# A helical minibinder on a bacterial acetyltransferase

The binder covers one helix of a bacterial acetyltransferase, along with the loops at either end and a few nearby loop residues. The exposed face of that helix is rich in threonine and alanine, and the 72-residue binder lays two helices against it. All structures and binding effects here are computational predictions, with no experimental measurement behind them.

Target sequence: MQFVHCTYEKHGEAILAIFNDAILNTTALYEYQPRTMDIMQTWFATKTANQFPVIGIENDAGELMGFASYGTFRAWAAFKYSVEHSVYIHPQHQGKGLGRKLMEALIEAAREQNYHVLVGGIDSTNTGSIALHKKLGFEYSGTIKQAAYKFERWLDLDFYQLILDTPAQPVSG

Starting binder: SSELEQRYIDLVETARKVLKINFSVIDRLAKKADGNPQAQSDLAMAIAFFEEAVTQLARRFRDLDREIARAQ

Folding the sequences together gives this model.
Amino acid sequence: MQFVHCTYEKHGEAILAIFNDAILNTTALYEYQPRTMDIMQTWFATKTANQFPVIGIENDAGELMGFASYGTFRAWAAFKYSVEHSVYIHPQHQGKGLGRKLMEALIEAAREQNYHVLVGGIDSTNTGSIALHKKLGFEYSGTIKQAAYKFERWLDLDFYQLILDTPAQPVSG
Amino acid sequence: SSELEQRYIDLVETARKVLKINFSVIDRLAKKADGNPQAQSDLAMAIAFFEEAVTQLARRFRDLDREIARAQ
């Protein structure tokens, strides 16, 4: 297996399929309708604009097994050192420790880009993701109760954060 | 310096490409949106991605302006 930097041209369809499984079958994405390839174009354009990585793992056959990325946490200027991350594993490749590998790579990318905080919002019932984040050193930051509605139920959103020692010299402005 | 000037030029090119893609997708989705819930959902999401891209491009220009000022 190999780490890759995902691109729209090579990985757009594979990422779309992973997103749509998460949308239709899980609480990892708080959307109701599946996405289309048009959305993948703009999603990747946004990553380019922000210089946000899309880090994937491919098997030896070149199939995308999973990916991780981060995006804007809050748009206001004072939040420039904070990002919100996510990690997605292809349903057929779960249970192989790929989430940890992807998140470790993503954390290092965030450190290299001088981010200070990674924030993850996790469904409170997703014990596997919570356990993964705790193993990676994330700490519980709070719960926003009943913040989302999906699958005919109210969902509690748990926040976990990792605070990095970067940047060494943060600036105002 | 010529390095900072080139970085500014490159950022302008990046901004032009990113904005062109976003407007093209939004325009295409807007034309499909009447009576089409999938296109309506995609349009809302595309607008959200556009807002994020613009915000970060603006930040990158401000950061580069600060670097140029410090180099003088």

## Glutamine in place of Met45

Met45, on the binder's second helix, rests against the target's Arg35 and Ile39. With glutamine here, the design ranks about level with the start, and methionine stays. Glutamine keeps Ile39 and trades the Arg35 contact for a hydrogen bond to the target's Glu31, apparently an even exchange.

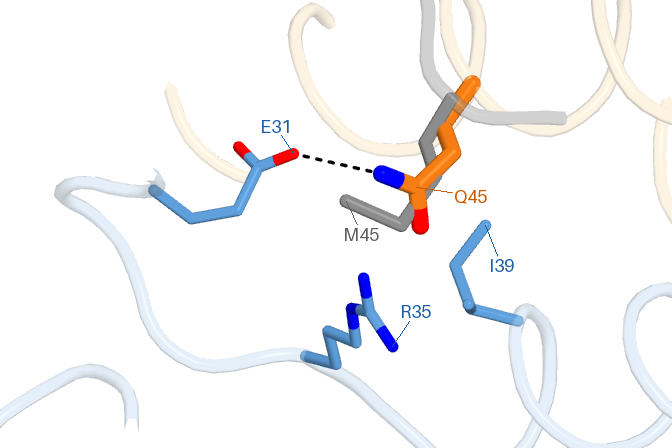
Glutamine in place of Met45 near Glu31, Arg35 and Ile39, with the old side chain gray, the new one orange and target residues blue. Throughout, dashed lines are the polar contacts of just the one model drawn; the discussion ignores those that don't recur across predictions.

## Asparagine in place of Arg66

The binder's Arg66, late in the second helix, hydrogen-bonds to the backbone of the target's last residue, Gly173. Asparagine is computed to be neutral and is not kept. It makes no lasting target contact, which suggests that the bond is worth little.

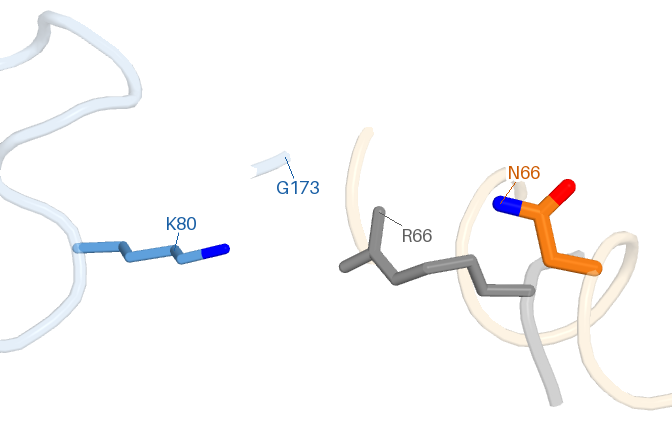
Asparagine in place of Arg66, with the target's Lys80 and Gly173.

## Tyrosine in place of Arg66

The same arginine, with its bond to Gly173, now gives way to tyrosine. By the score the two are equivalent, so arginine remains. The ring finds no stable partner either, as fits a peripheral position.

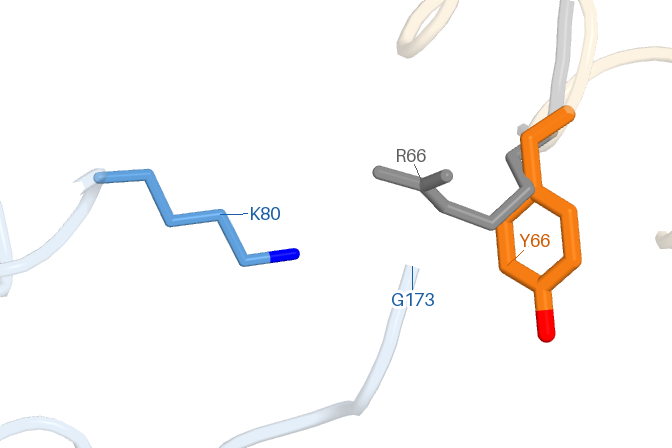
Tyrosine in place of Arg66, with the target's Lys80 and Gly173.

## Valine in place of Gln56

Gln56, on the binder's second helix, lies against the target's Asn50 and hydrogen-bonds to Thr72. Valine leaves the ranking essentially unchanged and is set aside. It still touches Asn50 but cannot make the hydrogen bond, which therefore seems dispensable.

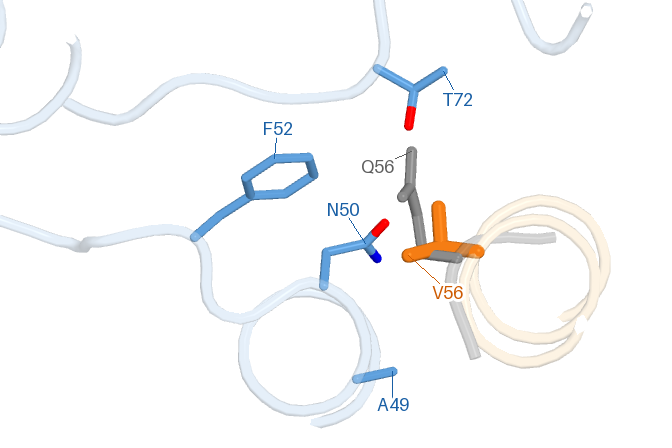
Valine in place of Gln56, with the target's Ala49, Asn50, Phe52 and Thr72.

## Valine in place of Ser41

Early in the binder's second helix, Ser41 only grazes the target's Gln33. The valine design ranks much like the start and is not adopted. Valine holds no persistent contact, perhaps being too short to reach this loop.

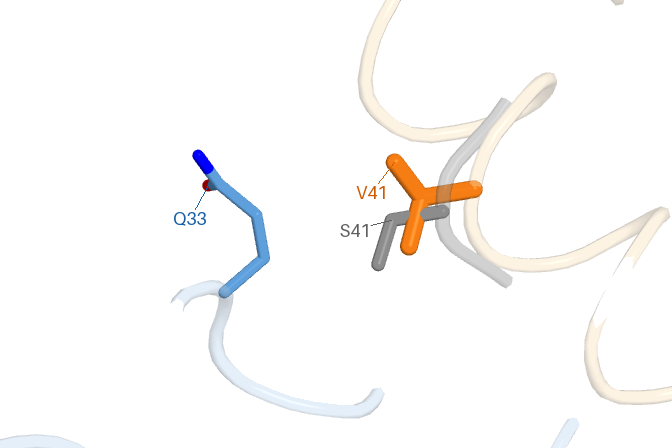
Valine in place of Ser41, with the target's Gln33.

## Histidine in place of Val25

Val25, on the binder's first helix, nestles among the target's Asp38, Gln41 and Thr42. Histidine is computed to be unfavorable, and valine stays. The binder can no longer be placed with confidence, so any explanation is tentative, but a larger, polar ring may fit poorly between the helices.

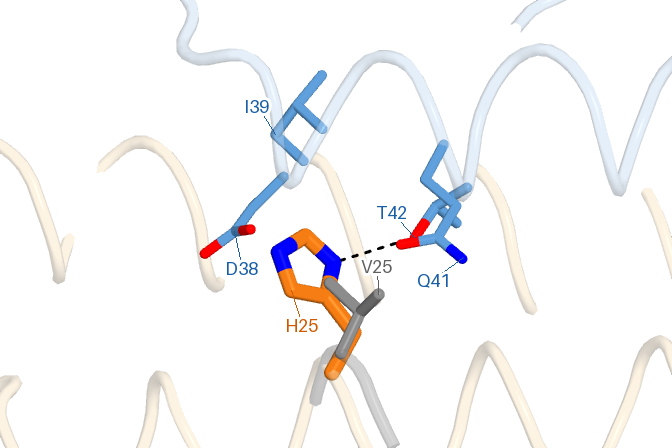
Histidine in place of Val25, with the target's Asp38, Ile39, Gln41 and Thr42.

## Histidine in place of Leu57

Leu57, on the binder's second helix, covers the target's Ala49. The histidine design is inferior by the score and is dropped. Its placement is too uncertain to read contacts from, though alanine's methyl group plausibly prefers an aliphatic neighbor.

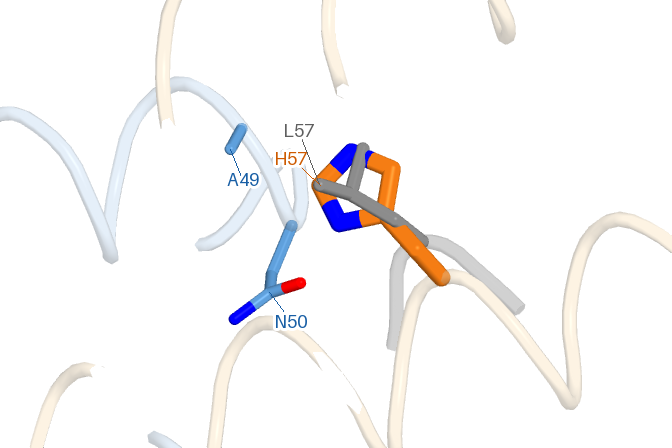
Histidine in place of Leu57, with the target's Ala49 and Asn50.

## Arginine in place of Phe49

Midway along the binder's second helix, Phe49 sits against the target's Thr42 and Trp43, while its backbone hydrogen-bonds to Thr46. Arginine ranks lower and is not retained. It still meets Thr42 and Trp43, and forms hydrogen bonds to Thr42 and the Ile39 backbone. However, its positive charge lands near the target's Arg35, and repulsion may outweigh those bonds.

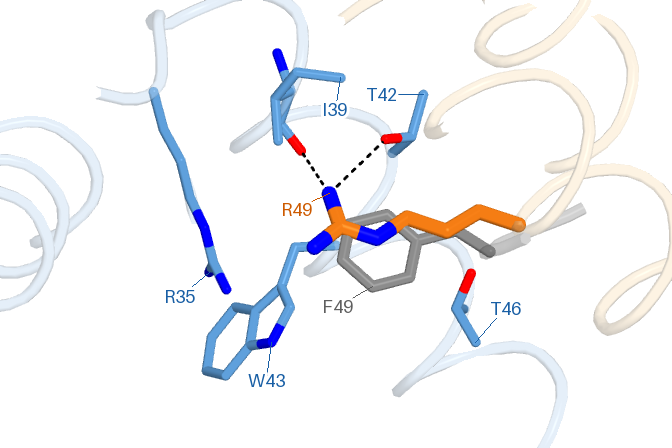
Arginine in place of Phe49, with the target's Arg35, Ile39, Thr42, Trp43 and Thr46.

## Lysine in place of Ala53

One turn further on, the binder's Ala53 lightly brushes the target's Thr46, Ala49 and Asn50. Lysine is computed to be strongly unfavorable, so alanine stays. No reliable binding arrangement emerges. The helices probably approach too closely here for a long, charged side chain.

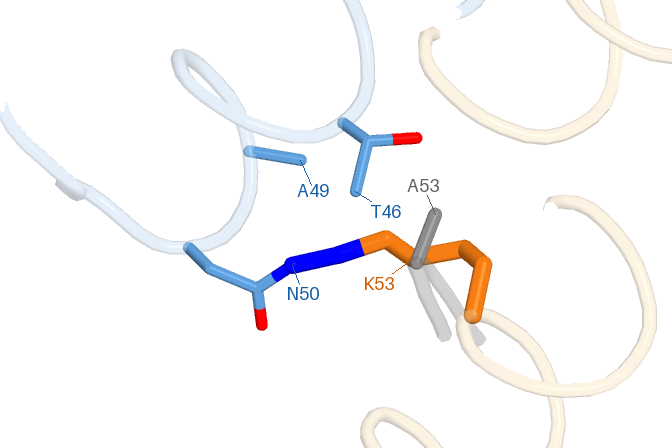
Lysine in place of Ala53, with the target's Thr46, Ala49 and Asn50.

## Glutamine in place of Val18

Val18, on the binder's first helix, contacts the target's Ala45, Thr48 and Ala49. Glutamine is inferior by the score and is discarded. It touches the same three residues, while elsewhere the binder's Arg60 loses two hydrogen bonds and its Arg59 gains two. The contacts give no clear explanation, although an amide may be ill suited to this methyl-rich patch.

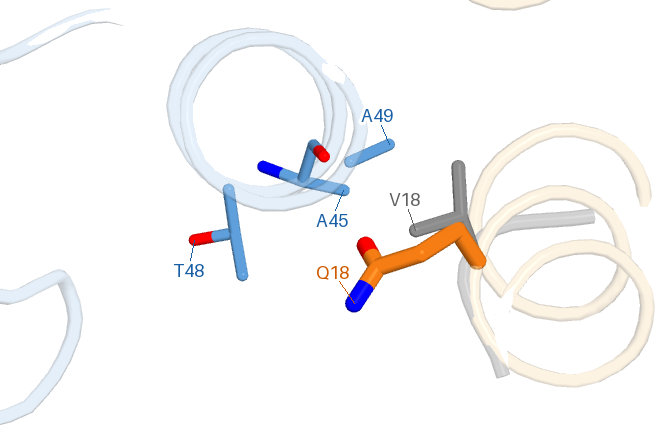
Glutamine in place of Val18, with the target's Ala45, Thr48 and Ala49.

## Tyrosine in place of Ser41

Tyrosine now replaces the binder's Ser41, which has only its faint contact with the target's Gln33. This design ranks far higher and becomes the best design so far. Tyrosine leans on Gln33 and hydrogen-bonds to the target's Glu31 and the backbone of Tyr32. Further along, the binder's Ala53 settles against Thr46. A long ring with a polar tip seems to span a gap that serine and valine leave open.

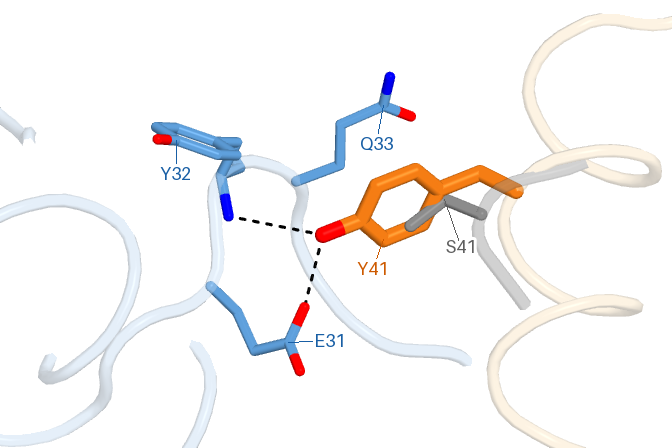
Tyrosine in place of Ser41, with the target's Glu31, Tyr32 and Gln33.

## Glycine in place of Gln56

In the Tyr41 design, the binder's Gln56 touches the target's Ala49, Asn50 and Phe52, with hydrogen bonds to Asn50 and Thr72. Glycine is superior by the score and is carried forward. It only skims Ala49 and Asn50, but the backbone of the binder's Glu52 gains a hydrogen bond to Asn50, and Arg60 regains one to the target's Thr48 backbone. Tyr41 loses its bond to Tyr32. Removing the side chain may let the helix seat better, which valine, tested in the earlier background, might be too bulky to allow.

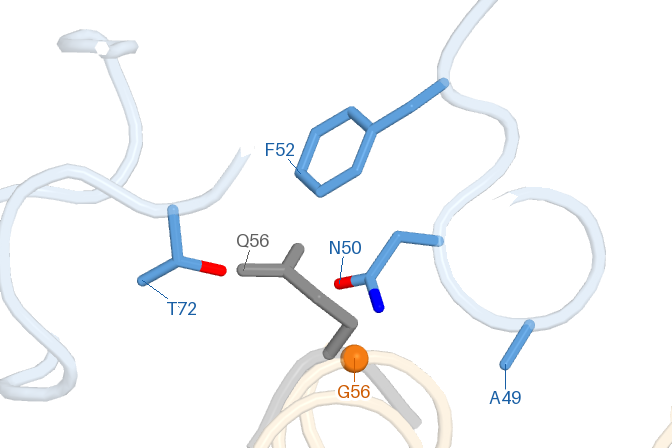
Glycine in place of Gln56, with the target's Ala49, Asn50, Phe52 and Thr72.

## Arginine in place of Ala53

The binder's Ala53 now rests on the target's Thr46. With arginine here, the design ranks far lower than the best design so far and is abandoned. Arginine contacts the target's Ala45, Thr46 and Ala49 and hydrogen-bonds to Thr46 and the Thr42 backbone, while the binder's Val18 loses Ala49. As with lysine, the likely cost is crowding a long, charged group into a tight space, whatever contacts it adds.

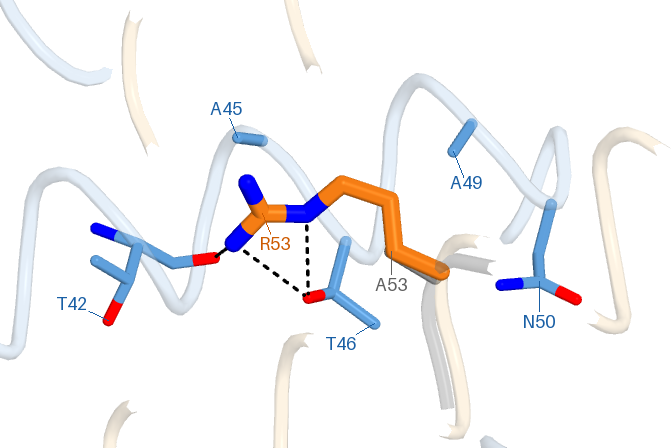
Arginine in place of Ala53, with the target's Thr42, Ala45, Thr46, Ala49 and Asn50.

## Glutamine in place of Phe49

At this stage the binder's Phe49 touches the target's Ile39, Thr42 and Trp43. Glutamine is comparable by the score, and phenylalanine stays. It gives up Ile39 but keeps the other two, adding hydrogen bonds to Thr42 and the Trp43 backbone. A polar group is evidently tolerated, which supports charge as the trouble with arginine.

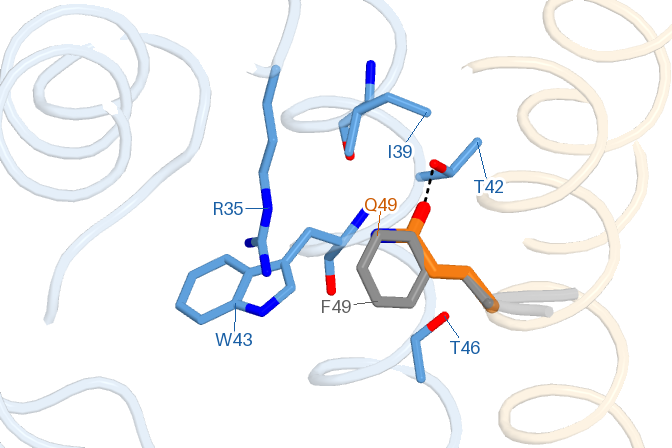
Glutamine in place of Phe49, with the target's Arg35, Ile39, Thr42, Trp43 and Thr46.

## Phenylalanine in place of Asn22

Asn22, on the binder's first helix, makes only glancing contact with the target's Thr42 and Ala45. Phenylalanine is computed to be favorable and joins Tyr41 and Gly56 in the best design so far. Its ring lies against both target residues, probably covering nonpolar surface that asparagine leaves underused. The binder's Arg28 loses a hydrogen bond to the target's Gln41, and Arg66 recovers its bond to Gly173.

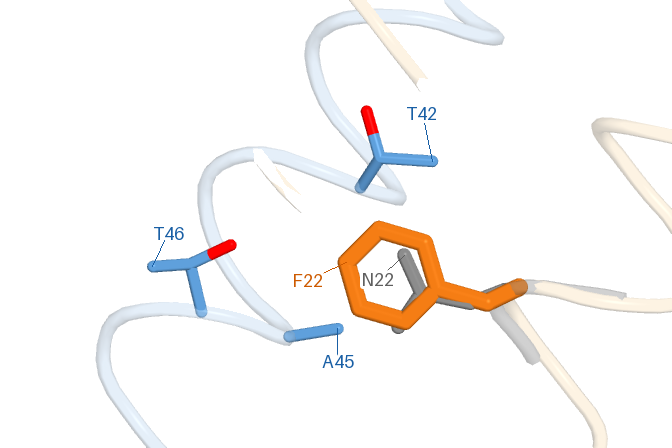
Phenylalanine in place of Asn22, with the target's Thr42, Ala45 and Thr46.

## Glutamate in place of Lys32

Lys32, on the binder's first helix, forms a salt bridge with the target's Asp38 in the starting design but by now has no regular partner. Reversing the charge makes no appreciable difference to the ranking, and lysine stays. Glutamate also remains clear of the target, presumably why the charge matters so little.

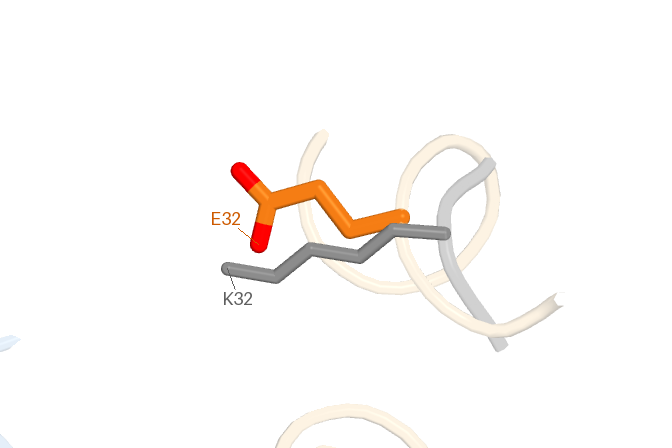
Glutamate in place of Lys32, with no target residue close enough to be drawn.

## Asparagine in place of Thr55

Thr55, on the binder's second helix, is just within reach of the target's Ala75. Asparagine is computed to be neutral and is not taken up. Its contact with Ala75 is equally faint, so neither residue appears to contribute much.

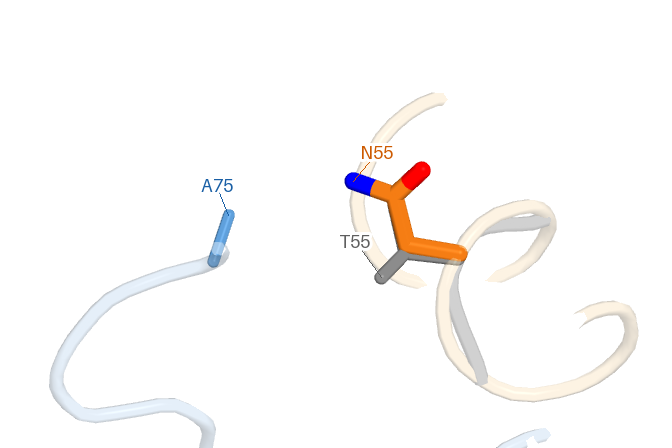
Asparagine in place of Thr55, with the target's Ala75.

## What the target wants from a binder

The best design overall has phenylalanine in place of Asn22, tyrosine in place of Ser41 and glycine in place of Gln56. It ranks far higher than the start, and its interface is predicted with confidence.

Final binder: SSELEQRYIDLVETARKVLKIFFSVIDRLAKKADGNPQAQYDLAMAIAFFEEAVTGLARRFRDLDREIARAQ

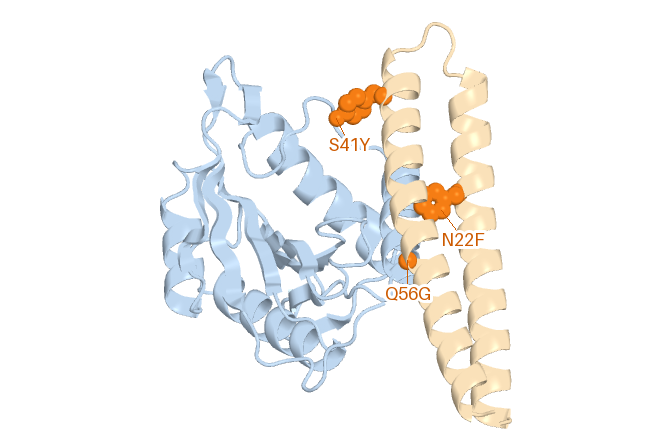
The whole final complex, with the target pale blue, the binder pale orange and the side chains that differ from the start as orange spheres.

The predictions favor nonpolar cover for the threonines and alanines of the target helix, supplied by the binder's Val18, Ile21, Phe22, Val25 and Leu57. Binder position 49, over the target's Thr42 and Trp43, accepts phenylalanine or uncharged glutamine. Position 41 favors a long aromatic side chain that reaches the target's Gln33, although tyrosine's hydrogen bonds do not persist in the final model. Where the helices come close, small residues are preferred: alanine at binder position 53 and glycine at 56.

Polar contacts border this core. The binder's Arg28 pairs with the target's Asp38, Glu52 bonds to Thr72, and Arg60 bonds to the backbone of Thr48 and Ala49, though none is tested by substitution. Binder positions 32, 45, 55 and 66 tolerate the changes tried. The predictions argue against polar replacements at 18, 25 and 57, a positive charge at 49 near the target's Arg35, and above all a long, charged side chain at 53.